# Tuning an antibody Fv against a Streptomyces glyoxalase-family protein

The starting design is an antibody Fv that rests, mainly through its VH loops, on several strands and an adjoining loop of a Streptomyces glyoxalase/bleomycin resistance protein/dioxygenase. Nothing here is measured: both structures and binding outcomes are computational predictions.

Target sequence: MARMETNRADDIGGGCGADEEVIPVLRVADAAVAVAWYARLGFVQQWEHRFEPGLPVFTEVARGRVRLFLSEHMGDARPDTLVHLRVTDLDAVAAEFGAEPEEQPWGRETELRDPDGNRLRVGSVDG

Starting design: VH: EVQLQQSGVELVRAGSSVKMSCKASGYNISRGPMNWVKQRPGQGLEWIGYNFALFDYTAYNEKFKGKTTLTVDKSSSTAYMQLRSLTSEDSAVYFCARDVQTKTSGGGTYWGQGTTLTVSS VL: DIQMTQIPSSLSASLGDRVSISCRASQDIDDDLNWYQQKPDGTIKLLIYFADNLESGVPSRFSGSGSGTDYSLTISNLEQEDIATYFCQQHYSTPYTFGGGTKLEIK

Folding the sequences together gives this model.
Amino acid sequence: MARMETNRADDIGGGCGADEEVIPVLRVADAAVAVAWYARLGFVQQWEHRFEPGLPVFTEVARGRVRLFLSEHMGDARPDTLVHLRVTDLDAVAAEFGAEPEEQPWGRETELRDPDGNRLRVGSVDG
Amino acid sequence: EVQLQQSGVELVRAGSSVKMSCKASGYNISRGPMNWVKQRPGQGLEWIGYNFALFDYTAYNEKFKGKTTLTVDKSSSTAYMQLRSLTSEDSAVYFCARDVQTKTSGGGTYWGQGTTLTVSS
Amino acid sequence: DIQMTQIPSSLSASLGDRVSISCRASQDIDDDLNWYQQKPDGTIKLLIYFADNLESGVPSRFSGSGSGTDYSLTISNLEQEDIATYFCQQHYSTPYTFGGGTKLEIK
Repeated sequence: MARMETNRADDIGGGCGADEEVIPVLRVADAAVAVAWYARLGFVQQWEHRFEPGLPVFTEVARGRVRLFLSEHMGDARPDTLVHLRVTDLDAVAAEFGAEPEEQPWGRETELRDPDGNRLRVGSVDG
Repeated sequence: EVQLQQSGVELVRAGSSVKMSCKASGYNISRGPMNWVKQRPGQGLEWIGYNFALFDYTAYNEKFKGKTTLTVDKSSSTAYMQLRSLTSEDSAVYFCARDVQTKTSGGGTYWGQGTTLTVSS
Repeated sequence: DIQMTQIPSSLSASLGDRVSISCRASQDIDDDLNWYQQKPDGTIKLLIYFADNLESGVPSRFSGSGSGTDYSLTISNLEQEDIATYFCQQHYSTPYTFGGGTKLEIK
């Protein structure tokens, strides 16, 4: 029965839990530079904000339902953070970065590093 | 297409309160500050404050603290501004504005059409 | 609060003219300055953001310049549709204050 996969998030969430999400925060030195790099992965900047003068910039980039926060604040996240990202267009991503996806026990993937050393292990949603 | 549709003309008595609305469509209202701006007849623009619903954070111009309450109802995609203890000085056009600019684009900035408030004695 | 001094308060010019509007901040605002156009019907739109970036869909005859405390908006080759009131706004520190406005009329 294929019906069990339909609207799973809505069905399982049944109320307040349907709106719950996890948004990784990545430490970046320069939000503008980082935003440009994540755009090559298909992320689109949603907003950027400095709550007061002299404070670091905080921003969101999104690709479909995938959301990341990028923070210039040293206390928000450690450098060199690892995130696993599953995409529908792994080969296009790999071509953009000049990378060759490798076979792993869990599927094809490639590891990319953003300008600040954060690691993205990019795999396919199809395996 | 992003649109901010504000509620209609308000005529109210001095001393009362009013709550005006700004309905957002074409984007998620919680992603970015929603600003409110006052313009009295023949006068310039005055920033009231913003609500950044994603963080449940409100910033006010000190001048309007105690006078205004800014809220967002995410389920209806509507921002609200309540003004209390109305006087003739509150008669103005009030704008909502999504004010989301990036270093690479200003494409997130949109203004509502304004709500005219007239306070009668 | 950061005061924004905008001059002139009104401006009358001819079609095809080049005009400039000045905006001075009471302190350095790190180029975080917007220019807005308010048409006679009251509608407001963004023209320039971060001092010198042209908003998408705005004619290239509009340009912004300046840094630190001194900023300007220039309109080249004035057209009838440019009849409006123009406002600067610093977006550096709350409250996000506006200049007093410049009412532009075409002779």

Numbering is sequential along each chain. Binder residues are marked VH or VL, and unmarked residues belong to the target.

Target Trp47 is surrounded by VH Arg31, VH Phe52, VH Leu54, VH Phe55 and VH Val100. VH Arg31 also forms a salt bridge with Glu60, close to the positive Arg67. VH Tyr50 hydrogen-bonds to His49 and VH Thr102 to Gln45, while VH Tyr57 meets Phe51 and the VL chain touches Pro53. Each round is compared with the baseline, the best design so far.

## VH Leu54Gln/Gly107Ser

Can you tell whether VH Leu54Gln/Gly107Ser improves or worsens predicted binding? It improves it, and both mutations enter the baseline.

In CDR-H2, VH Gln54 trades leucine's contact with Trp47 for a hydrogen bond to Arg67, still touching Phe69. VH Ser107, in CDR-H3, makes no lasting contact. An amide may suit this partly polar spot, but the pose also shifts, and neither mutation can be credited alone.

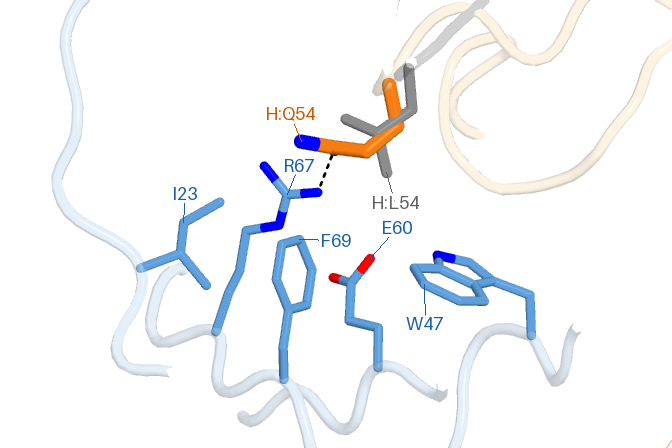
VH Leu54Gln, with the old side chain gray, the new one orange, and target residues including Trp47, Arg67 and Phe69 blue. In every panel, a dashed line is a polar contact in that particular model; the text goes by what most predictions agree on, which may be fewer bonds.

## VH Gly32Pro/Gln54Leu/Gln101Arg

How is the computed favorability of binding affected by VH Gly32Pro/Gln54Leu/Gln101Arg? It goes up, and all three carry forward.

In CDR-H1, VH Pro32 rests against Trp47, which glycine only grazed. The restored VH Leu54 gives up the Arg67 bond and regains Trp47, while VH Arg101 in CDR-H3 brushes Glu48 as glutamine did. The Fv shifts, and VH Arg31 gains a salt bridge to Glu21 and contact with Trp47 and Phe69. Better enclosure of the tryptophan may explain the combined gain.

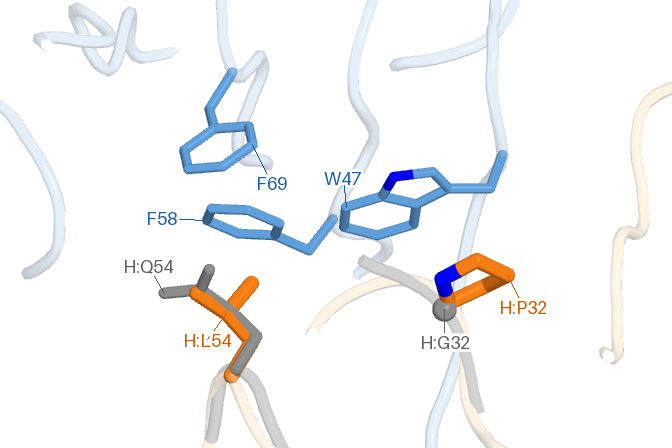
VH Gln54Leu and VH Gly32Pro beside target Trp47, Phe58 and Phe69, with the old binder laid onto the new pose.

## VH Pro32Met

True or false: VH Pro32Met would outperform the baseline in binding? False, it is predicted to do far worse, so proline stays.

Methionine still reaches Trp47, but neighboring VH Arg31 leaves Trp47 and Phe69 and lies against Arg67. A long, flexible side chain probably cannot shape this loop as proline's ring does.

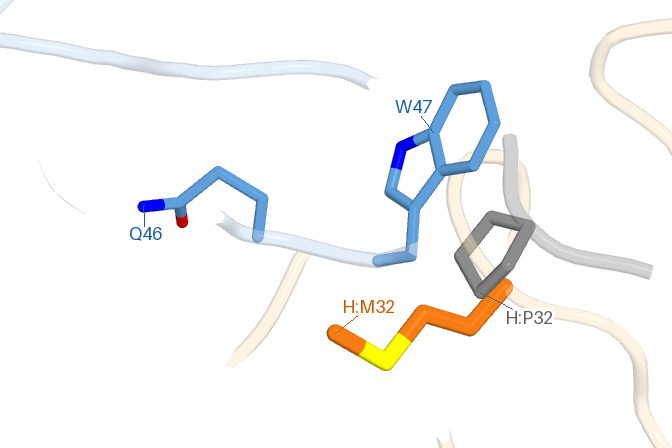
VH Pro32Met beside target Gln46 and Trp47.

## VH Pro32Val/Tyr57Phe

Does VH Pro32Val/Tyr57Phe reduce predicted binding? Yes, sharply, and the baseline stands.

Valine replaces the ring that meets Trp47, and phenylalanine removes the hydroxyl from the CDR-H2 residue against Phe51. The variant cannot be placed reliably on the target, so contacts cannot tell us which change matters.

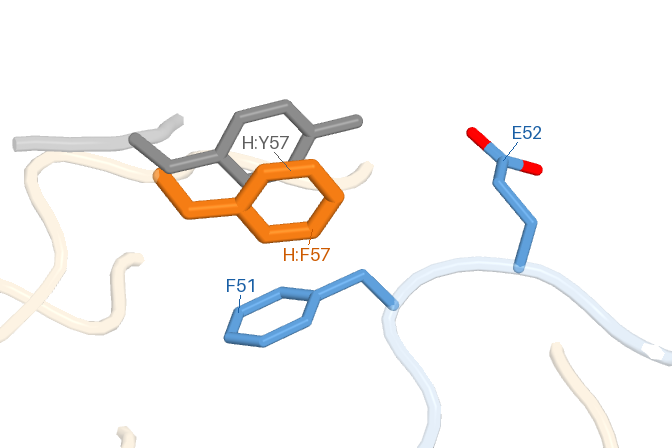
VH Tyr57Phe with target Phe51 and Glu52.

## VH Arg31His/Ser107Gly

What's the binding verdict on VH Arg31His/Ser107Gly? Unfavorable: predicted binding is weaker, and neither is kept.

VH His31 stays against Trp47 and Phe69 and hydrogen-bonds to Trp47 and Glu60, but the salt bridges to Glu21 and Glu60 disappear. VH Gly107 loses serine's faint contact with Gln46. Shorter, mostly neutral histidine may suit the acidic pair less well, though its effect is not isolated.

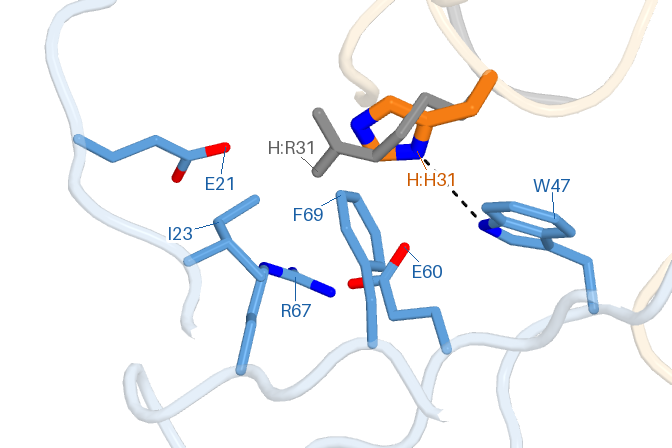
VH Arg31His among target Glu21, Trp47, Glu60 and Phe69.

## VH Arg31Tyr/Tyr50Phe/Lys103Tyr

Can you tell whether VH Arg31Tyr/Tyr50Phe/Lys103Tyr improves or worsens modelled binding? It worsens it greatly, and the set is dropped.

The mutations remove the charge that pairs with Glu21 and Glu60, the CDR-H2 hydroxyl available to bond with His49, and a CDR-H3 lysine that skims Gln45. Lost polar pairing is a plausible cause, but no dependable pose emerges to check it.

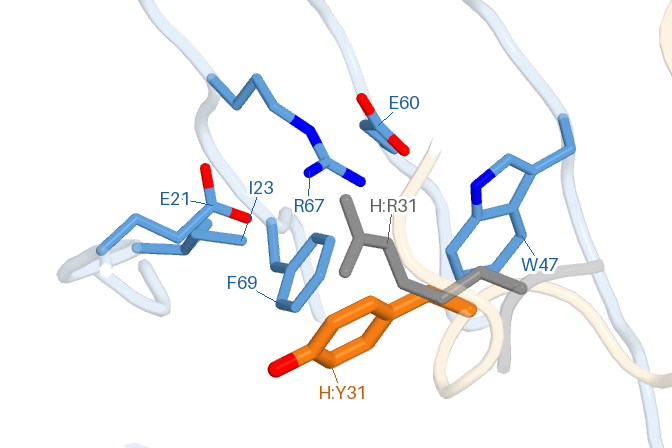
VH Arg31Tyr with target Glu21, Trp47, Glu60 and Arg67.

## VH Arg31His/Arg101Asn/Ser105Ala

How is the predicted favorability of binding affected by VH Arg31His/Arg101Asn/Ser105Ala? It goes down, leaving the baseline unchanged.

VH His31 again exchanges salt bridges for hydrogen bonds. In CDR-H3, VH Asn101 gains a hydrogen bond to His49, while VH Ala105 loses glancing contacts with Val44 and Gln45. VL Ser93 also loses its bond to Glu52. The new bonds apparently do not cover the losses.

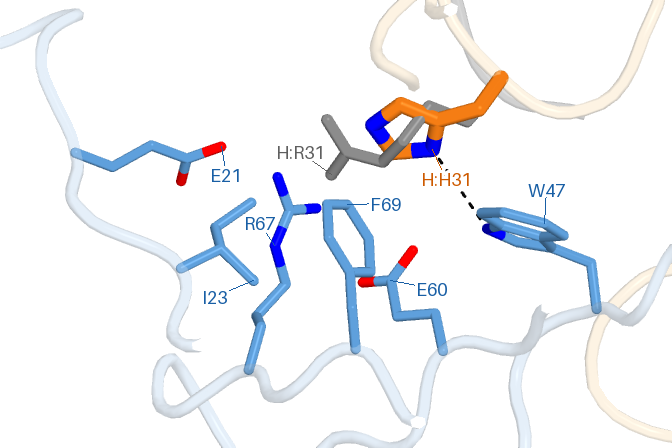
VH Arg31His near target Glu21, Trp47 and Glu60.

## VH Arg31His/Thr102Phe/Ser105Thr

True or false: VH Arg31His/Thr102Phe/Ser105Thr would bind better than the baseline? False, it is expected to fall far short, and it is discarded.

VH His31 hydrogen-bonds to Trp47 and Arg67 but pairs with neither glutamate. In CDR-H3, VH Phe102 keeps threonine's contact with Gln45 and loses Trp47, and VH Thr105 no longer grazes the target. The bulky phenyl ring may fit poorly, although any of the three could contribute.

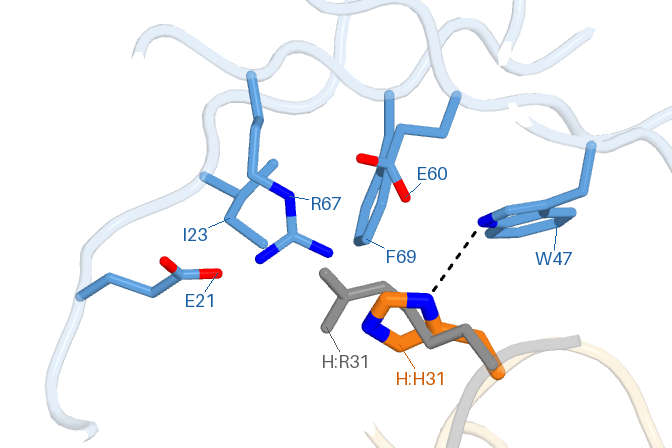
VH Arg31His with target Trp47, Glu60, Arg67 and Phe69.

## VH Arg31His/Thr102Val and VL Glu55Ala

Does VH Arg31His/Thr102Val with VL Glu55Ala reduce binding? No, predicted binding roughly holds, and the baseline is retained.

VH His31 touches Trp47 and Phe69 without salt bridges, and VH Val102 loses threonine's contacts with Gln45 and Trp47. VL position 55, in CDR-L2, has no stable contact before or after. The pose shifts, bringing VH Pro33 onto His49 and moving VH Leu54 from Trp47 to Phe58. These contacts do not readily explain the tie, but losing the salt bridges can evidently be offset.

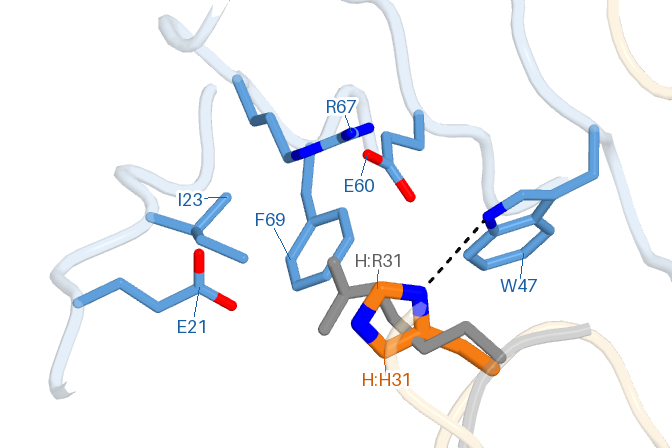
VH Arg31His beside target Glu21, Trp47, Glu60 and Phe69.

## VH Asp99Ile

What's the binding verdict on VH Asp99Ile? Favorable: predicted binding is stronger, and this becomes the baseline.

Neither side chain at this CDR-H3 position holds a contact with the target. However, VH Arg101 now settles against Glu48 and VL Tyr92 gains a backbone hydrogen bond with Arg50. Replacing a charge with a branched hydrophobic group may reshape the loop helpfully, even though VH Arg101 approaches the positive Arg50 and VH Phe52 leaves Phe51.

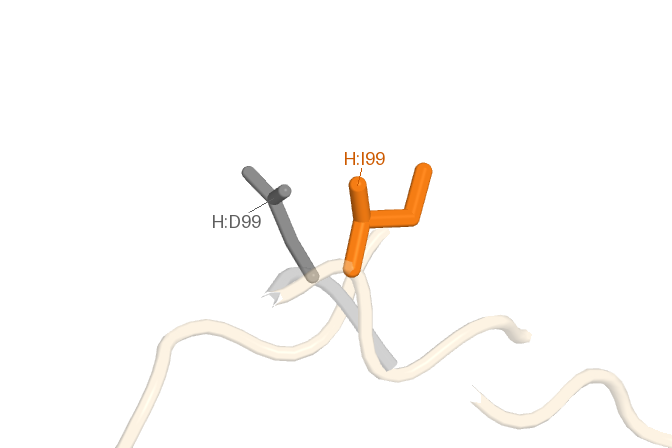
VH Asp99Ile, with no target residue near enough to draw.

## VH Pro32Phe

Can you tell whether VH Pro32Phe improves or worsens computed binding? It worsens it substantially, so proline remains.

Phenylalanine keeps the Trp47 contact, but VH Arg31 stops packing against Trp47 and Glu60, and VH Asn28 loses a hydrogen bond to Glu21. As with methionine, a larger residue seems to unsettle its CDR-H1 neighbors.

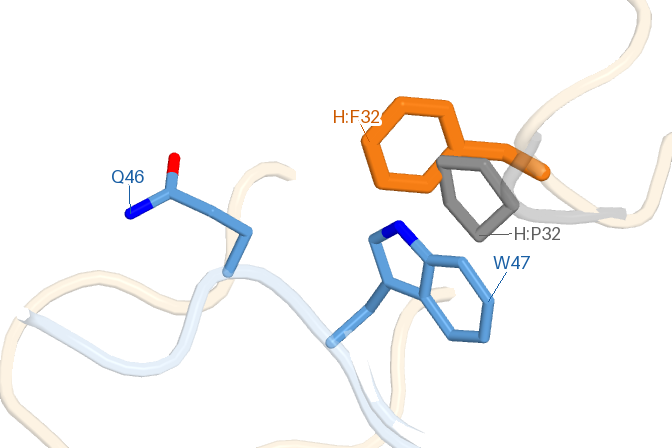
VH Pro32Phe beside target Gln46 and Trp47.

## VH Pro33Tyr

How is the modelled favorability of binding affected by VH Pro33Tyr? It drops steeply, and the mutation is not kept.

This CDR-H1 proline only skims His49, whereas tyrosine lies against it and hydrogen-bonds to both His49 and the Glu48 backbone. Yet the Fv moves, VH Asn28 and VH Arg31 lose their bonds to Glu21, and VH Arg31 leaves Trp47. The local gains appear to cost the rest of the loop its fit.

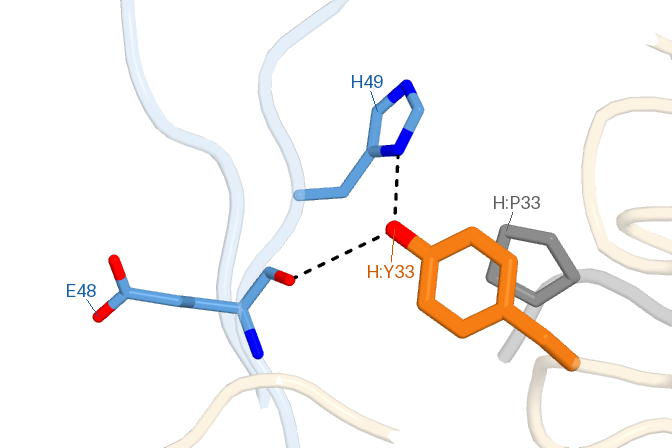
VH Pro33Tyr with target Glu48 and His49.

## VH Phe52Tyr

True or false: VH Phe52Tyr would outperform the baseline? False, it is predicted to bind less well, so phenylalanine stays.

Either ring sits against Trp47 and His49, but with tyrosine, nearby VH Leu54 loses Phe69. The added hydroxyl gains no hydrogen bond to the target and may disturb the packing of CDR-H2.

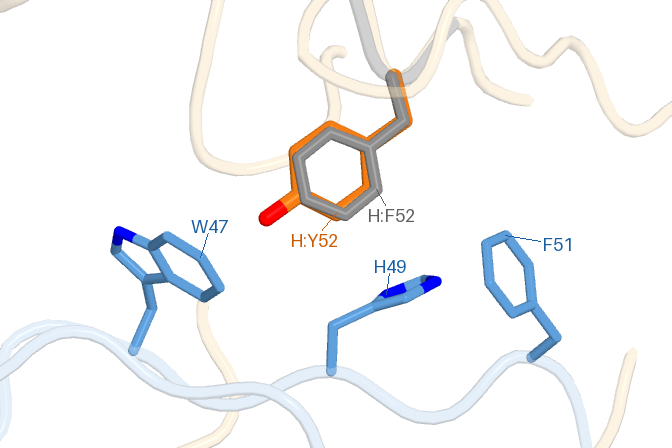
VH Phe52Tyr among target Trp47, His49 and Phe51.

## VH Phe55Val

Does VH Phe55Val reduce predicted binding? No, it stays about level, and the baseline keeps phenylalanine.

This CDR-H2 ring lies against Phe51 and Phe58, while the smaller valine just reaches Phe51. VH Tyr50 also stops packing against His49. New contacts from VH Leu54 to Phe58 and from VH Pro33 to His49 may compensate.

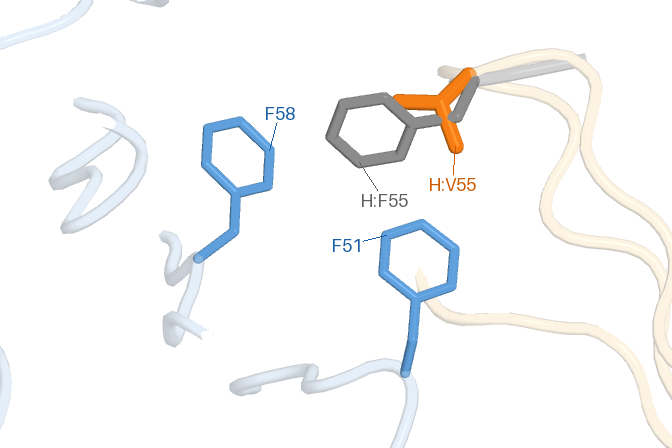
VH Phe55Val beside target Phe51 and Phe58.

## VH Tyr50Thr/Leu54Gly

What's the binding verdict on VH Tyr50Thr/Leu54Gly? Unfavorable: predicted binding is much weaker, and both are dropped.

Threonine lacks the reach and ring with which tyrosine engages His49, and glycine has no side chain to offer Trp47 and Phe69. Shrinking both probably strips too much from CDR-H2, though the variant has no trustworthy pose to inspect.

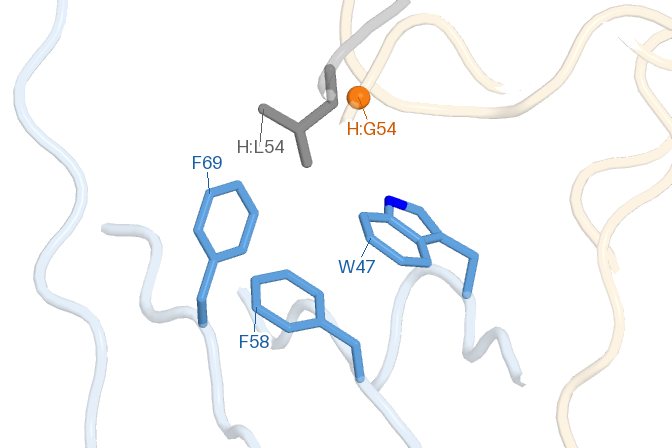
VH Leu54Gly near target Trp47, Phe58 and Phe69, with the variant laid onto the earlier design's pose.

## What this target wants from a binder

The best design carries VH Gly32Pro/Asp99Ile/Gln101Arg/Gly107Ser. Its interface is modelled with confidence, and it is predicted to bind far better than the start.

Final design: VH: EVQLQQSGVELVRAGSSVKMSCKASGYNISRPPMNWVKQRPGQGLEWIGYNFALFDYTAYNEKFKGKTTLTVDKSSSTAYMQLRSLTSEDSAVYFCARIVRTKTSGSGTYWGQGTTLTVSS VL: DIQMTQIPSSLSASLGDRVSISCRASQDIDDDLNWYQQKPDGTIKLLIYFADNLESGVPSRFSGSGSGTDYSLTISNLEQEDIATYFCQQHYSTPYTFGGGTKLEIK

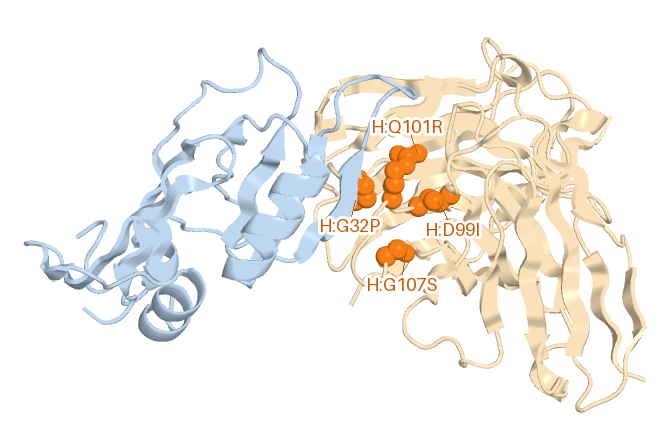
The whole final complex, with the target pale blue, the binder pale orange and side chains that differ from the start as orange spheres.

The predictions favor enclosing target Trp47 with VH Pro32, VH Phe52, VH Leu54 and VH Val100, alongside a long, positive VH Arg31 that reaches Glu21 and Glu60. Around this center they favor hydrogen-bond partners: VH Tyr50 for His49, VH Thr102 for Gln45, the VH Arg101 backbone for Glu48, and VL Ser93 and VL Thr94 for Glu52. Isoleucine is preferred to aspartate at VH position 99, apparently for indirect reasons, and VH position 55 tolerates a smaller hydrophobic residue.

They disfavor bulky replacements for the prolines at VH positions 32 and 33, a hydroxyl on VH Phe52, and shrinking VH Tyr50 and VH Leu54 together. Variants replacing VH Arg31, always with other mutations, at best tie. Above all, the predictions favor changes that preserve the fit of neighboring residues over those that add a contact at their expense.